# Fitting an antibody to a SnoaL-like protein

A tryptophan sits on one strand of this target, a bacterial SnoaL-like domain-containing protein, beside a helical surface crowded with charged side chains. The binder is an antibody Fv. Every structure and binding outcome here is computed, not measured.

Target: MPRVTRERLQEFEDFLASYNKCWYEKDLSELRKIHANDGDIIYFDNHKDCDSFDIDDHLKKVKHFFETGNIVNLLYENMIVYENNNSACIIVTLRYSDKPKPGVRSTYYLEKEEMSWRIRHIHYSFDPNED

Starting binder: VH: EVQLQQSGPELVKPGASVKMSCKASGYTFTRFFMHWVKQKPGQGLEWIGYIWPSSGSAKYNEKFKGKATLTSDKSSSTAYMELSSLTSEDSAVYYCARGVVMVYWGQGTLVTVSA VL: DIVMTQSPATLSVTPGDRVSLSCRASQSVSFFVHWYRQKSHESPRLLIKYVSRLESGIPSRFSGSGSGSDFTLSINSVEPEDVGVYYCQNNFGKTTTFGSGTKLEIK

Modelled complex:
């Protein structure tokens, strides 16, 4: 799959912004809708014990975080996207606005459903080359 | 090529309402935020709000809550803004702009409120 | 709401001058700051996003710097086509705010 053009990148910037908006607004209903309709998702988190293997389990952890955690804005750097007709893979460095290092190497695997992008898989890992 | 075509100028009386449109082409309408921005003659830019067309969810600048209503129609790839209870303070050019960072702008719709 | 304060309000320059336009936020906005230019009778045009990322098609004489609450747009060597009003904007958090603008004029 070829890399997308610079024009195409803005579409995926807006997608990630819509995802971040769900977190910032603590909107569990919209967060559910941005994922695959069947709920069969895999989420590998950058923090211990935060992996999820279906959307319901994931949303339970997210709900707990909304009650106890601090939501900050996310910067997405160095975005690369590989796309075909019905799927896309976003590769990006994620940085927390209040603690930008270490960066989080991030992969979002998307599938197209009814003209909308939906999350099938997320993989986060802290960059081992940053402190 | 991405284009945002806004509806033509409006001359309206105080107390009336106006609904303007922003027709999108050259891209998939539901995959980008759409913002609305006000500019009074000779003045700066003022953000009104945005709509996320995929869900129809809108967010407003507090100053414009109750003044502006943002909607969209997926089937026609068109965003709408309605301004209610018009006063002379509403006389301005209104822009639509696409994207979380506003890369593409419409040409603007001039609204003139006069007795 | 986050207030974006731009200075100076008007800047009159000679072609070839190096200029700097200031934008100060009322609280930290990290690096969520963008710059636009609006020429007379035109829609705004994005120049720089996220403080320092030059938008496609914008000449390399434009640059941006800053972080937190203090941001600068620089034009290395002003050209006559650079006349217009320059706005900074933050999209930190749930809402967005434009600065009041800096008008750039050629003597």
């Amino acid at each position: 799959m070829p890399r997308v053009t610079r024009e195409r990148l803005q579409e995926f910037e807006d997608f990630l912004a819509s995802y971040n908006k769900c977190w910032y607004e603590k909107d569990l209903s919209e967060l559910r809708k941005i994922h695959a309709n069947d709920g069969d998702i895999i989420y590998f988190d950058n923090h211990k014990d935060c992996d999820s293997f279906d959307i319901d389990d994931h949303l339970k952890k997210v709900k707990h975080f909304f009650e106890t955690g601090n939501i900050v804005n996310l910067l997405y750097e160095n975005m690369i996207v590989y796309e075909n007709n019905n799927s896309a893979c976003i590769i990006v460095t994620l940085r927390y606005s209040d603690k930008p290092k270490p960066g989080v190497r991030s992969t979002y695997y998307l599938e197209k459903e009814e003209m909308s992008w939906r999350i099938r898989h997320i993989h986060y890992s802290f960059d081992p080359n940053e402190d | 090529e991405v284009q945002l075509q806004q509806s033509g100028p409006e001359l309206v009386k105080p107390g009336a309402s106006v609904k303007m449109s922003c027709k999108a082409s050259g891209y998939t309408f539901t995959r980008f935020f759409m913002h609305w921005v006000k500019q009074k003659p000779g003045q700066g830019l003022e953000w009104i709000g945005y709509i996320w067309p995929s869900s129809g969810s809108a967010k407003y600048n507090e100053k414009f809550k109750g003044k502006a209503t943002l909607t969209s129609d997926k089937s026609s790839s068109t965003a709408y803004m309605e301004l209610s209870s018009l006063t002379s303070e509403d006389s301005a050019v209104y822009y639509c702009a696409r994207g979380v960072v506003m890369v593409y702008w419409g040409q603007g719709t001039l609204v003139t409120v006069s007795a | 709401d986050i207030v974006m304060t731009q200075s100076p309000a008007t800047l009159s320059v000679t072609p070839g001058d190096r200029v700097s336009l200031s934008c100060r936020a009322s609280q930290s906005v990290s690096f969520f700051v963008h710059w636009y230019r609006q020429k007379s009778h035109e829609s705004p045009r994005l120049l720089i996003k996220y403080v320092s990322r030059l938008e496609s098609g914008i000449p390399s004489r434009f640059s941006g710097s800053g972080s937190g609450s203090d941001f600068t747009l620089s034009i290395n060597s002003v050209e006559p086509e650079d006349v217009g009003v320059y706005y900074c904007q933050n999209n930190f958090g749930k809402t967005t705010t434009f600065g009041s603008g800096t008008k750039l004029e050629i003597k």

Numbering runs sequentially along each chain. Binder residues are marked heavy or light, and unmarked residues are the target's. Each variant is compared with the reference, the best design so far.

## Tyrosine in place of heavy Phe32

This substitution is predicted to destabilize the complex severely. The phenylalanine, in CDR-H1, rests against Gln10, Glu11 and Asp14, whereas the variant cannot be placed reliably. Perhaps the site has no room for an added hydroxyl.

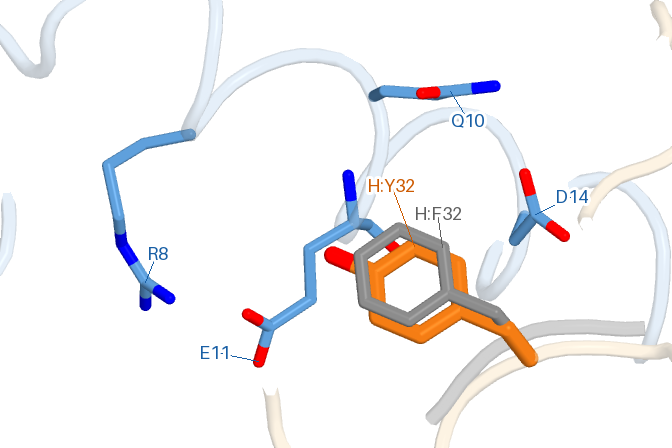
Tyrosine replacing heavy Phe32 on the earlier pose, near Arg8, Gln10, Glu11 and Asp14, with old side chain gray, new orange and target blue. The close-ups each come from a single predicted structure, whose polar contacts are dashed; the text follows the consensus of the predictions, so the two can differ.

## Tryptophan in place of light Phe31, serine in place of light Tyr50

I read this pair as a large predicted loss for binding. Light Phe31 makes a hydrophobic contact with Leu75, while light Tyr50 has no steady partner. The variant yields no trustworthy pose, and either substitution could be responsible.

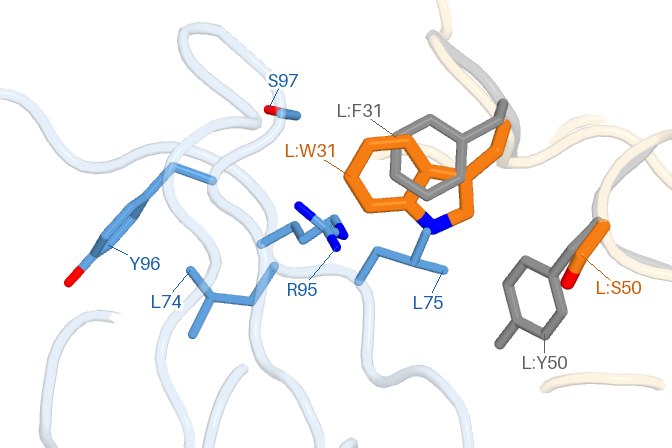
The light 31 tryptophan and light 50 serine on the earlier pose, near Leu75, Tyr96 and Ser97.

## Leucine in place of light Arg53

Leucine is expected to leave affinity about the same. The CDR-L2 arginine only grazes Tyr76 and Glu77, and leucine merely brushes Arg6. The salt bridge from light Lys49 to Glu13 disappears without evident net cost. The starting design remains the reference.

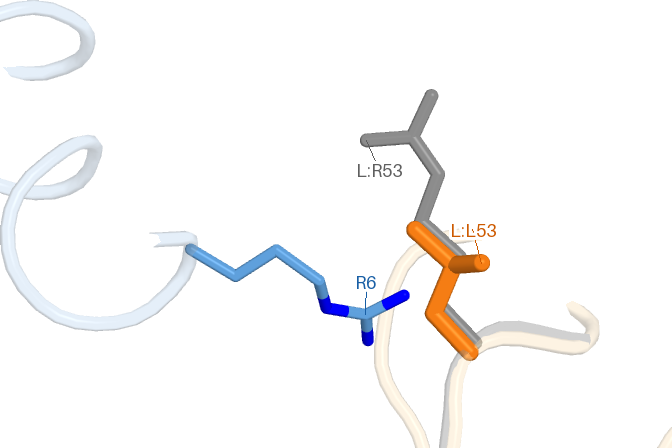
Leucine replacing light Arg53 near Arg6, with the old binder laid onto the new pose.

## Aspartate in place of heavy Ser54

With aspartate, the modelled binder may well hold the target more tightly. This CDR-H2 position keeps its hydrogen bond to Ser116 and adds a salt bridge to Arg118, while heavy Lys59 pairs with Glu25. The likely advantage is that a carboxylate both accepts hydrogen bonds and complements arginine's charge. This becomes the reference.

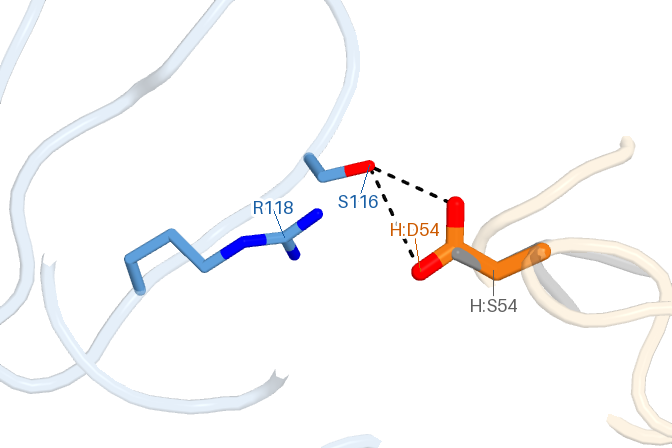
Aspartate replacing heavy Ser54, beside Ser116 and Arg118.

## Glutamine in place of light Glu55

In this variant, the predicted interaction is strongly disfavoured. The CDR-L2 glutamate hardly reaches Gln10, yet removing its charge leaves no reliable pose. The contacts do not explain this, and glutamate stays.

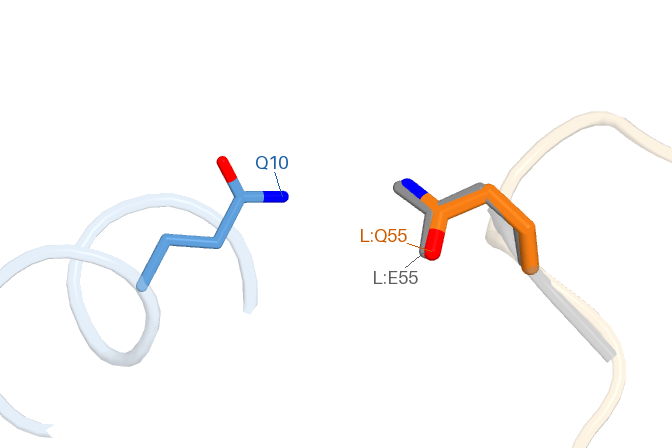
Glutamine replacing light Glu55 on the earlier pose, near Gln10.

## Asparagine in place of light Phe32, glycine in place of light Phe92

Together these are predicted to stabilize the complex. Both old rings lie against Asn73, and light Phe32 also meets Leu75. Their smaller replacements only skim the target, and the pose shifts: light Ser30 now contacts Leu75 and hydrogen-bonds to Glu77, and light Phe31 moves from Leu75 to Glu77. The heavy Lys59 salt bridge is lost.

Removing bulk may let the light chain settle better, though neither substitution can be credited alone. Both enter the reference.

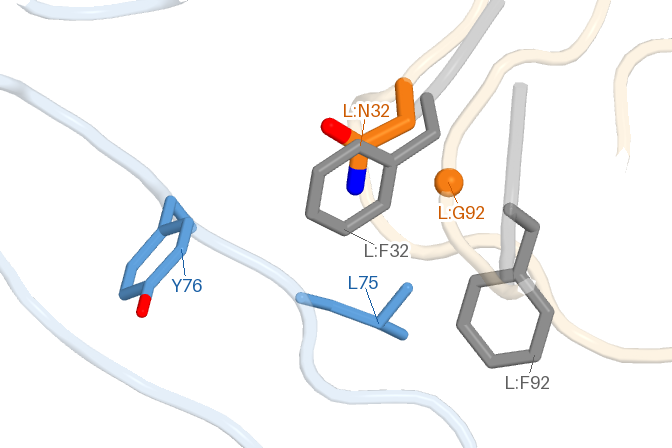
The light 32 asparagine and light 92 glycine near Leu75 and Tyr76, with the old binder laid onto the new pose.

## Asparagine in place of heavy Arg31, valine in place of heavy Phe33, isoleucine in place of light Phe31

To my eye, this is a major predicted loss. Heavy Arg31, despite the like charges of nearby Arg8 and Lys112, forms a salt bridge with Glu11 and hydrogen-bonds to the Met115 backbone. Heavy Phe33 covers Asp14, Ala17, Ser18 and Lys21, and light Phe31 meets Glu77. Shrinking all three leaves no dependable pose, and their effects cannot be separated.

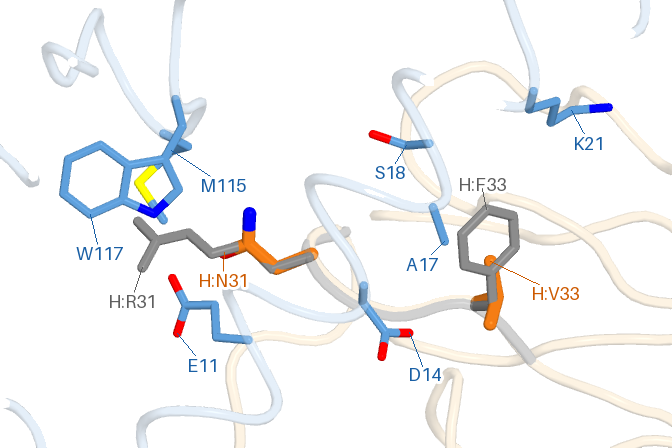
The heavy 31 asparagine and heavy 33 valine on the earlier pose, near Glu11, Asp14, Lys21, Met115 and Trp117.

## Glutamine in place of light Glu55

On the current reference, this substitution is expected to lower affinity sharply. The glutamate now has no steady target contact, so the variant's lack of a credible pose again goes unexplained.

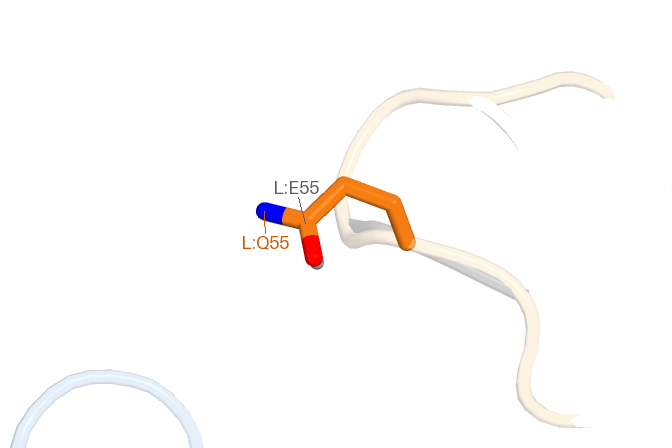
Glutamine replacing light Glu55 on the earlier pose, with no target residue close enough to draw.

## Threonine in place of heavy Pro53

With threonine, the modelled binder may well bind less tightly. Neither residue steadily touches the target, but the pose shifts. Heavy Thr28, Thr30 and Arg31 gain contacts with Met115, Ser116 and Trp117 respectively, while heavy Phe32 leaves Gln10 and heavy Phe33 loses its packing and backbone hydrogen bond at Asp14. The trade appears unfavourable, and proline stays.

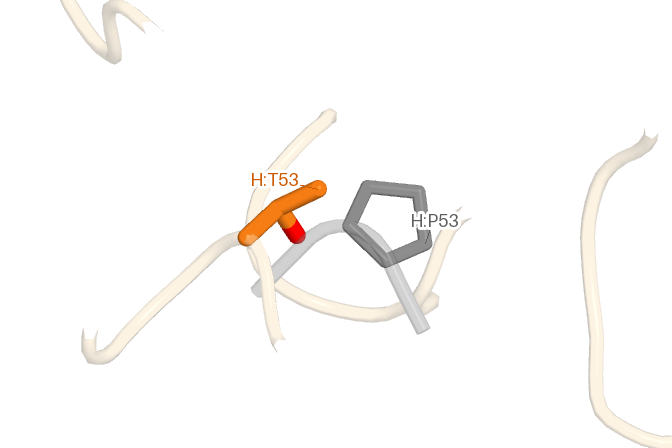
Threonine replacing heavy Pro53, with no target residue close enough to draw.

## Serine in place of light Phe31

Here the computed interaction is disfavoured. The CDR-L1 ring lies against Glu77, but serine finds no steady partner. Hydrogen bonds from light Ser30 to Glu77, and from light Lys94 to Ile71 and Asn73, also vanish, although heavy Val100 regains contact with Ala17. The ring probably helps seat the light chain, and it is retained.

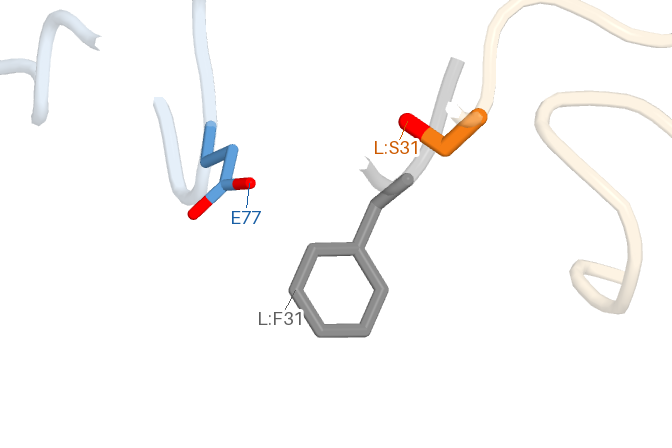
Serine replacing light Phe31, near Glu77.

## Isoleucine in place of heavy Phe33, glutamine in place of light Glu55, proline in place of light Thr95

The predicted outcome is a more stable complex. Isoleucine keeps only the Lys21 contact from the ring's broad footprint, glutamine grazes Gln10, and light position 95 still has no steady partner.

The pose shifts, bringing heavy Thr28 against Met115 and creating hydrogen bonds from heavy Thr30 to Ser116 and heavy Tyr50 to Glu25. Packing of heavy Arg31 on Glu11 and heavy Phe32 on Gln10 is lost, as is the hydrogen bond from heavy Ser57 to Lys21.

All three enter the reference without individual credit. Notice that the glutamine, harmful alone in earlier predictions, is tolerated in this company.

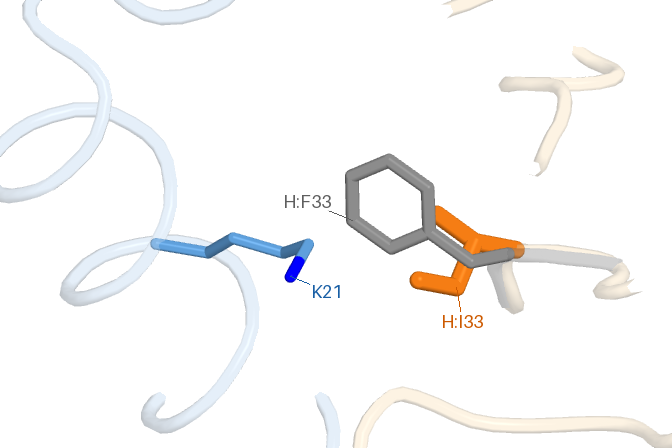
Isoleucine replacing heavy Phe33 beside Lys21, with the old binder laid onto the new pose.

## Serine in place of heavy Thr30, tyrosine in place of light Arg53

I count this as a steep predicted loss. Heavy Thr30 hydrogen-bonds to Ser116, and light Arg53 now lies on Leu75 and hydrogen-bonds to the Tyr76 backbone. The variant has no reliable pose. Serine keeps a hydroxyl, which might point to the arginine's removal, but neither substitution is tested alone.

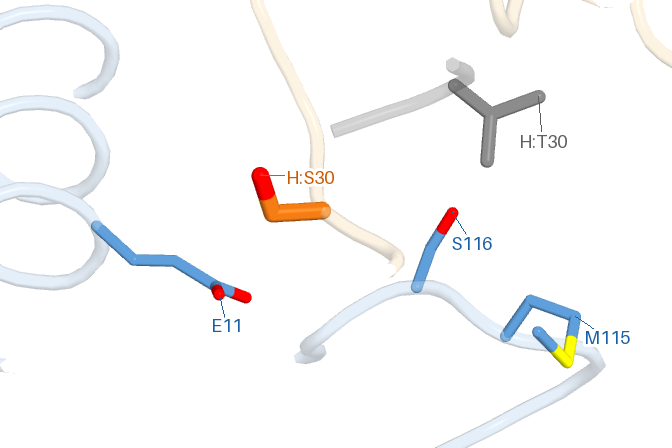
Serine replacing heavy Thr30 on the earlier pose, near Glu11, Met115 and Ser116.

## Glutamate in place of light Ser30

Glutamate is expected to lower affinity. Serine hydrogen-bonds to Asn73 and nestles against it. Glutamate keeps that bond and adds one to Ser97, where its packing also moves. Confining a charge among neutral partners may cost more than the added bond returns, and serine stays.

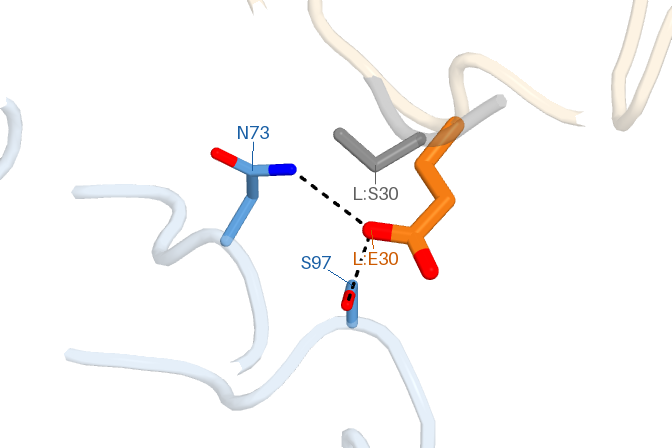
Glutamate replacing light Ser30, beside Asn73 and Ser97.

## Threonine in place of heavy Pro53

With threonine on this reference, the modelled binder may well bind more tightly. Neither residue has a steady target contact, so the contacts offer no explanation. An indirect effect on CDR-H2, dependent on surrounding residues, could account for the reversal from the earlier result. Threonine joins the reference.

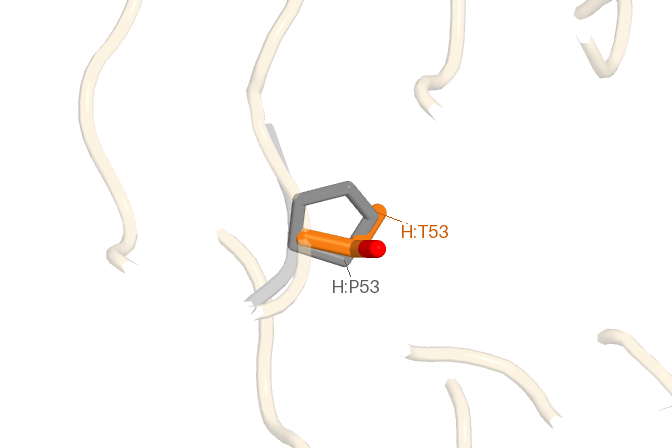
Threonine replacing heavy Pro53, with no target residue within drawing range.

## Glutamate in place of heavy Gly99, tyrosine in place of light Phe31, isoleucine in place of light Tyr50

In this variant, predicted binding is heavily disfavoured. Heavy Gly99, in CDR-H3, just reaches Asp14, light Phe31 rests on Leu75 and Ser97, and light Tyr50 skims Ala17 and Leu75. No dependable pose emerges. Glutamate could crowd and repel Asp14, though the other substitutions may contribute.

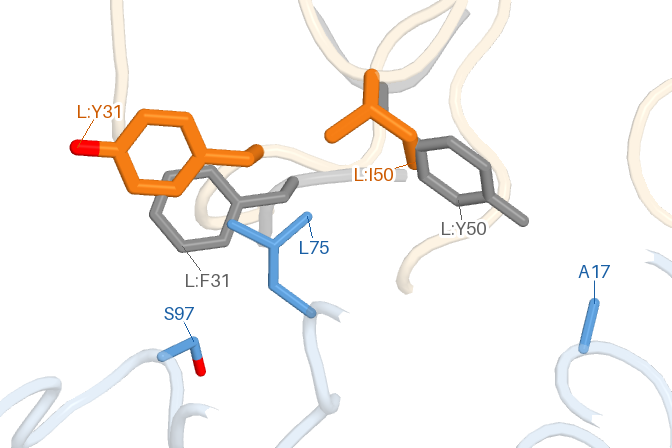
The light 31 tyrosine and light 50 isoleucine on the earlier pose, near Ala17, Leu75 and Ser97.

## Asparagine in place of heavy Gly99

Asparagine is predicted to destabilize the complex greatly. It presses against Asp14, which glycine only brushes. Since even a neutral side chain fares badly, the position may need glycine's small size or backbone freedom. The reference is unchanged.

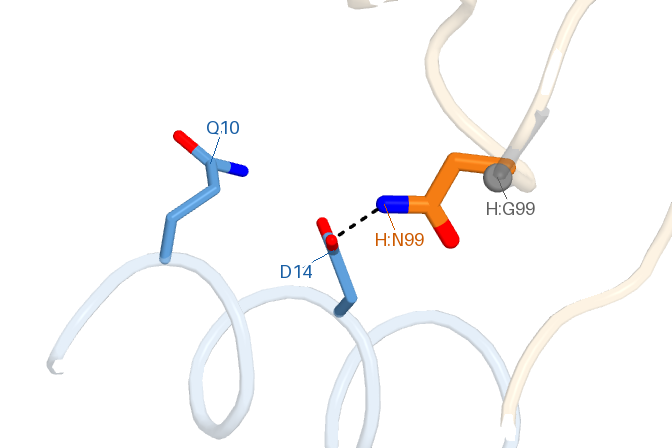
Asparagine replacing heavy Gly99, near Gln10 and Asp14.

## The resulting design

The best design carries heavy Ile33, Thr53 and Asp54 with light Asn32, Gln55, Gly92 and Pro95. It is predicted to bind far better than the start, with a confidently modelled interface.

Final binder: VH: EVQLQQSGPELVKPGASVKMSCKASGYTFTRFIMHWVKQKPGQGLEWIGYIWTDSGSAKYNEKFKGKATLTSDKSSSTAYMELSSLTSEDSAVYYCARGVVMVYWGQGTLVTVSA VL: DIVMTQSPATLSVTPGDRVSLSCRASQSVSFNVHWYRQKSHESPRLLIKYVSRLQSGIPSRFSGSGSGSDFTLSINSVEPEDVGVYYCQNNGGKPTTFGSGTKLEIK

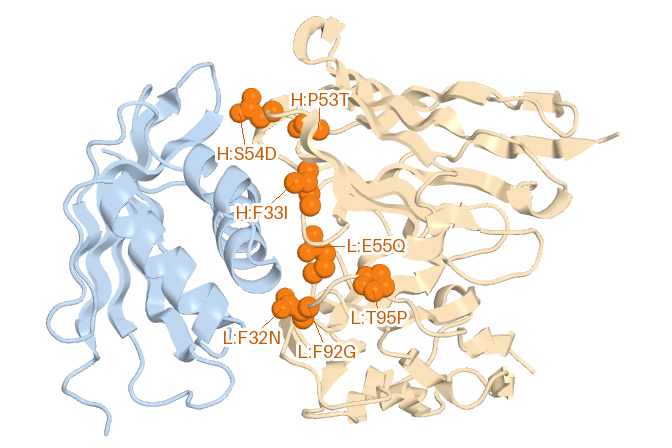
The final complex, with target pale blue, binder pale orange and side chains differing from the start as orange spheres.

## What the target wants

The predictions favour complementary charges: heavy Asp54 opposite Arg118, heavy Arg31 opposite Glu11, heavy Lys59 opposite Asp27 and light Lys49 opposite Glu13. Of these pairings, only the first is supported by a single substitution.

Aromatic and aliphatic side chains supply the packing. Heavy Phe32 covers Glu11 and Asp14, heavy Ile33, Tyr50 and Val100 gather around Lys21, heavy Trp52 lies on Ser18 and Cys22, and light Phe31 meets Leu75. Small hydroxyl side chains suit heavy 30 and light 30, facing Ser116 and Asn73, while light Arg53 reaches the Tyr76 backbone.

The predictions also favour keeping glycine at heavy 99 and shedding the rings at light 32 and 92 together. They discourage tyrosine at heavy 32, glutamate at light 30 and removing the ring at light 31. Heavy 53 and light 55 depend on context, so substitutions there need reassessing whenever the rest of the binder changes.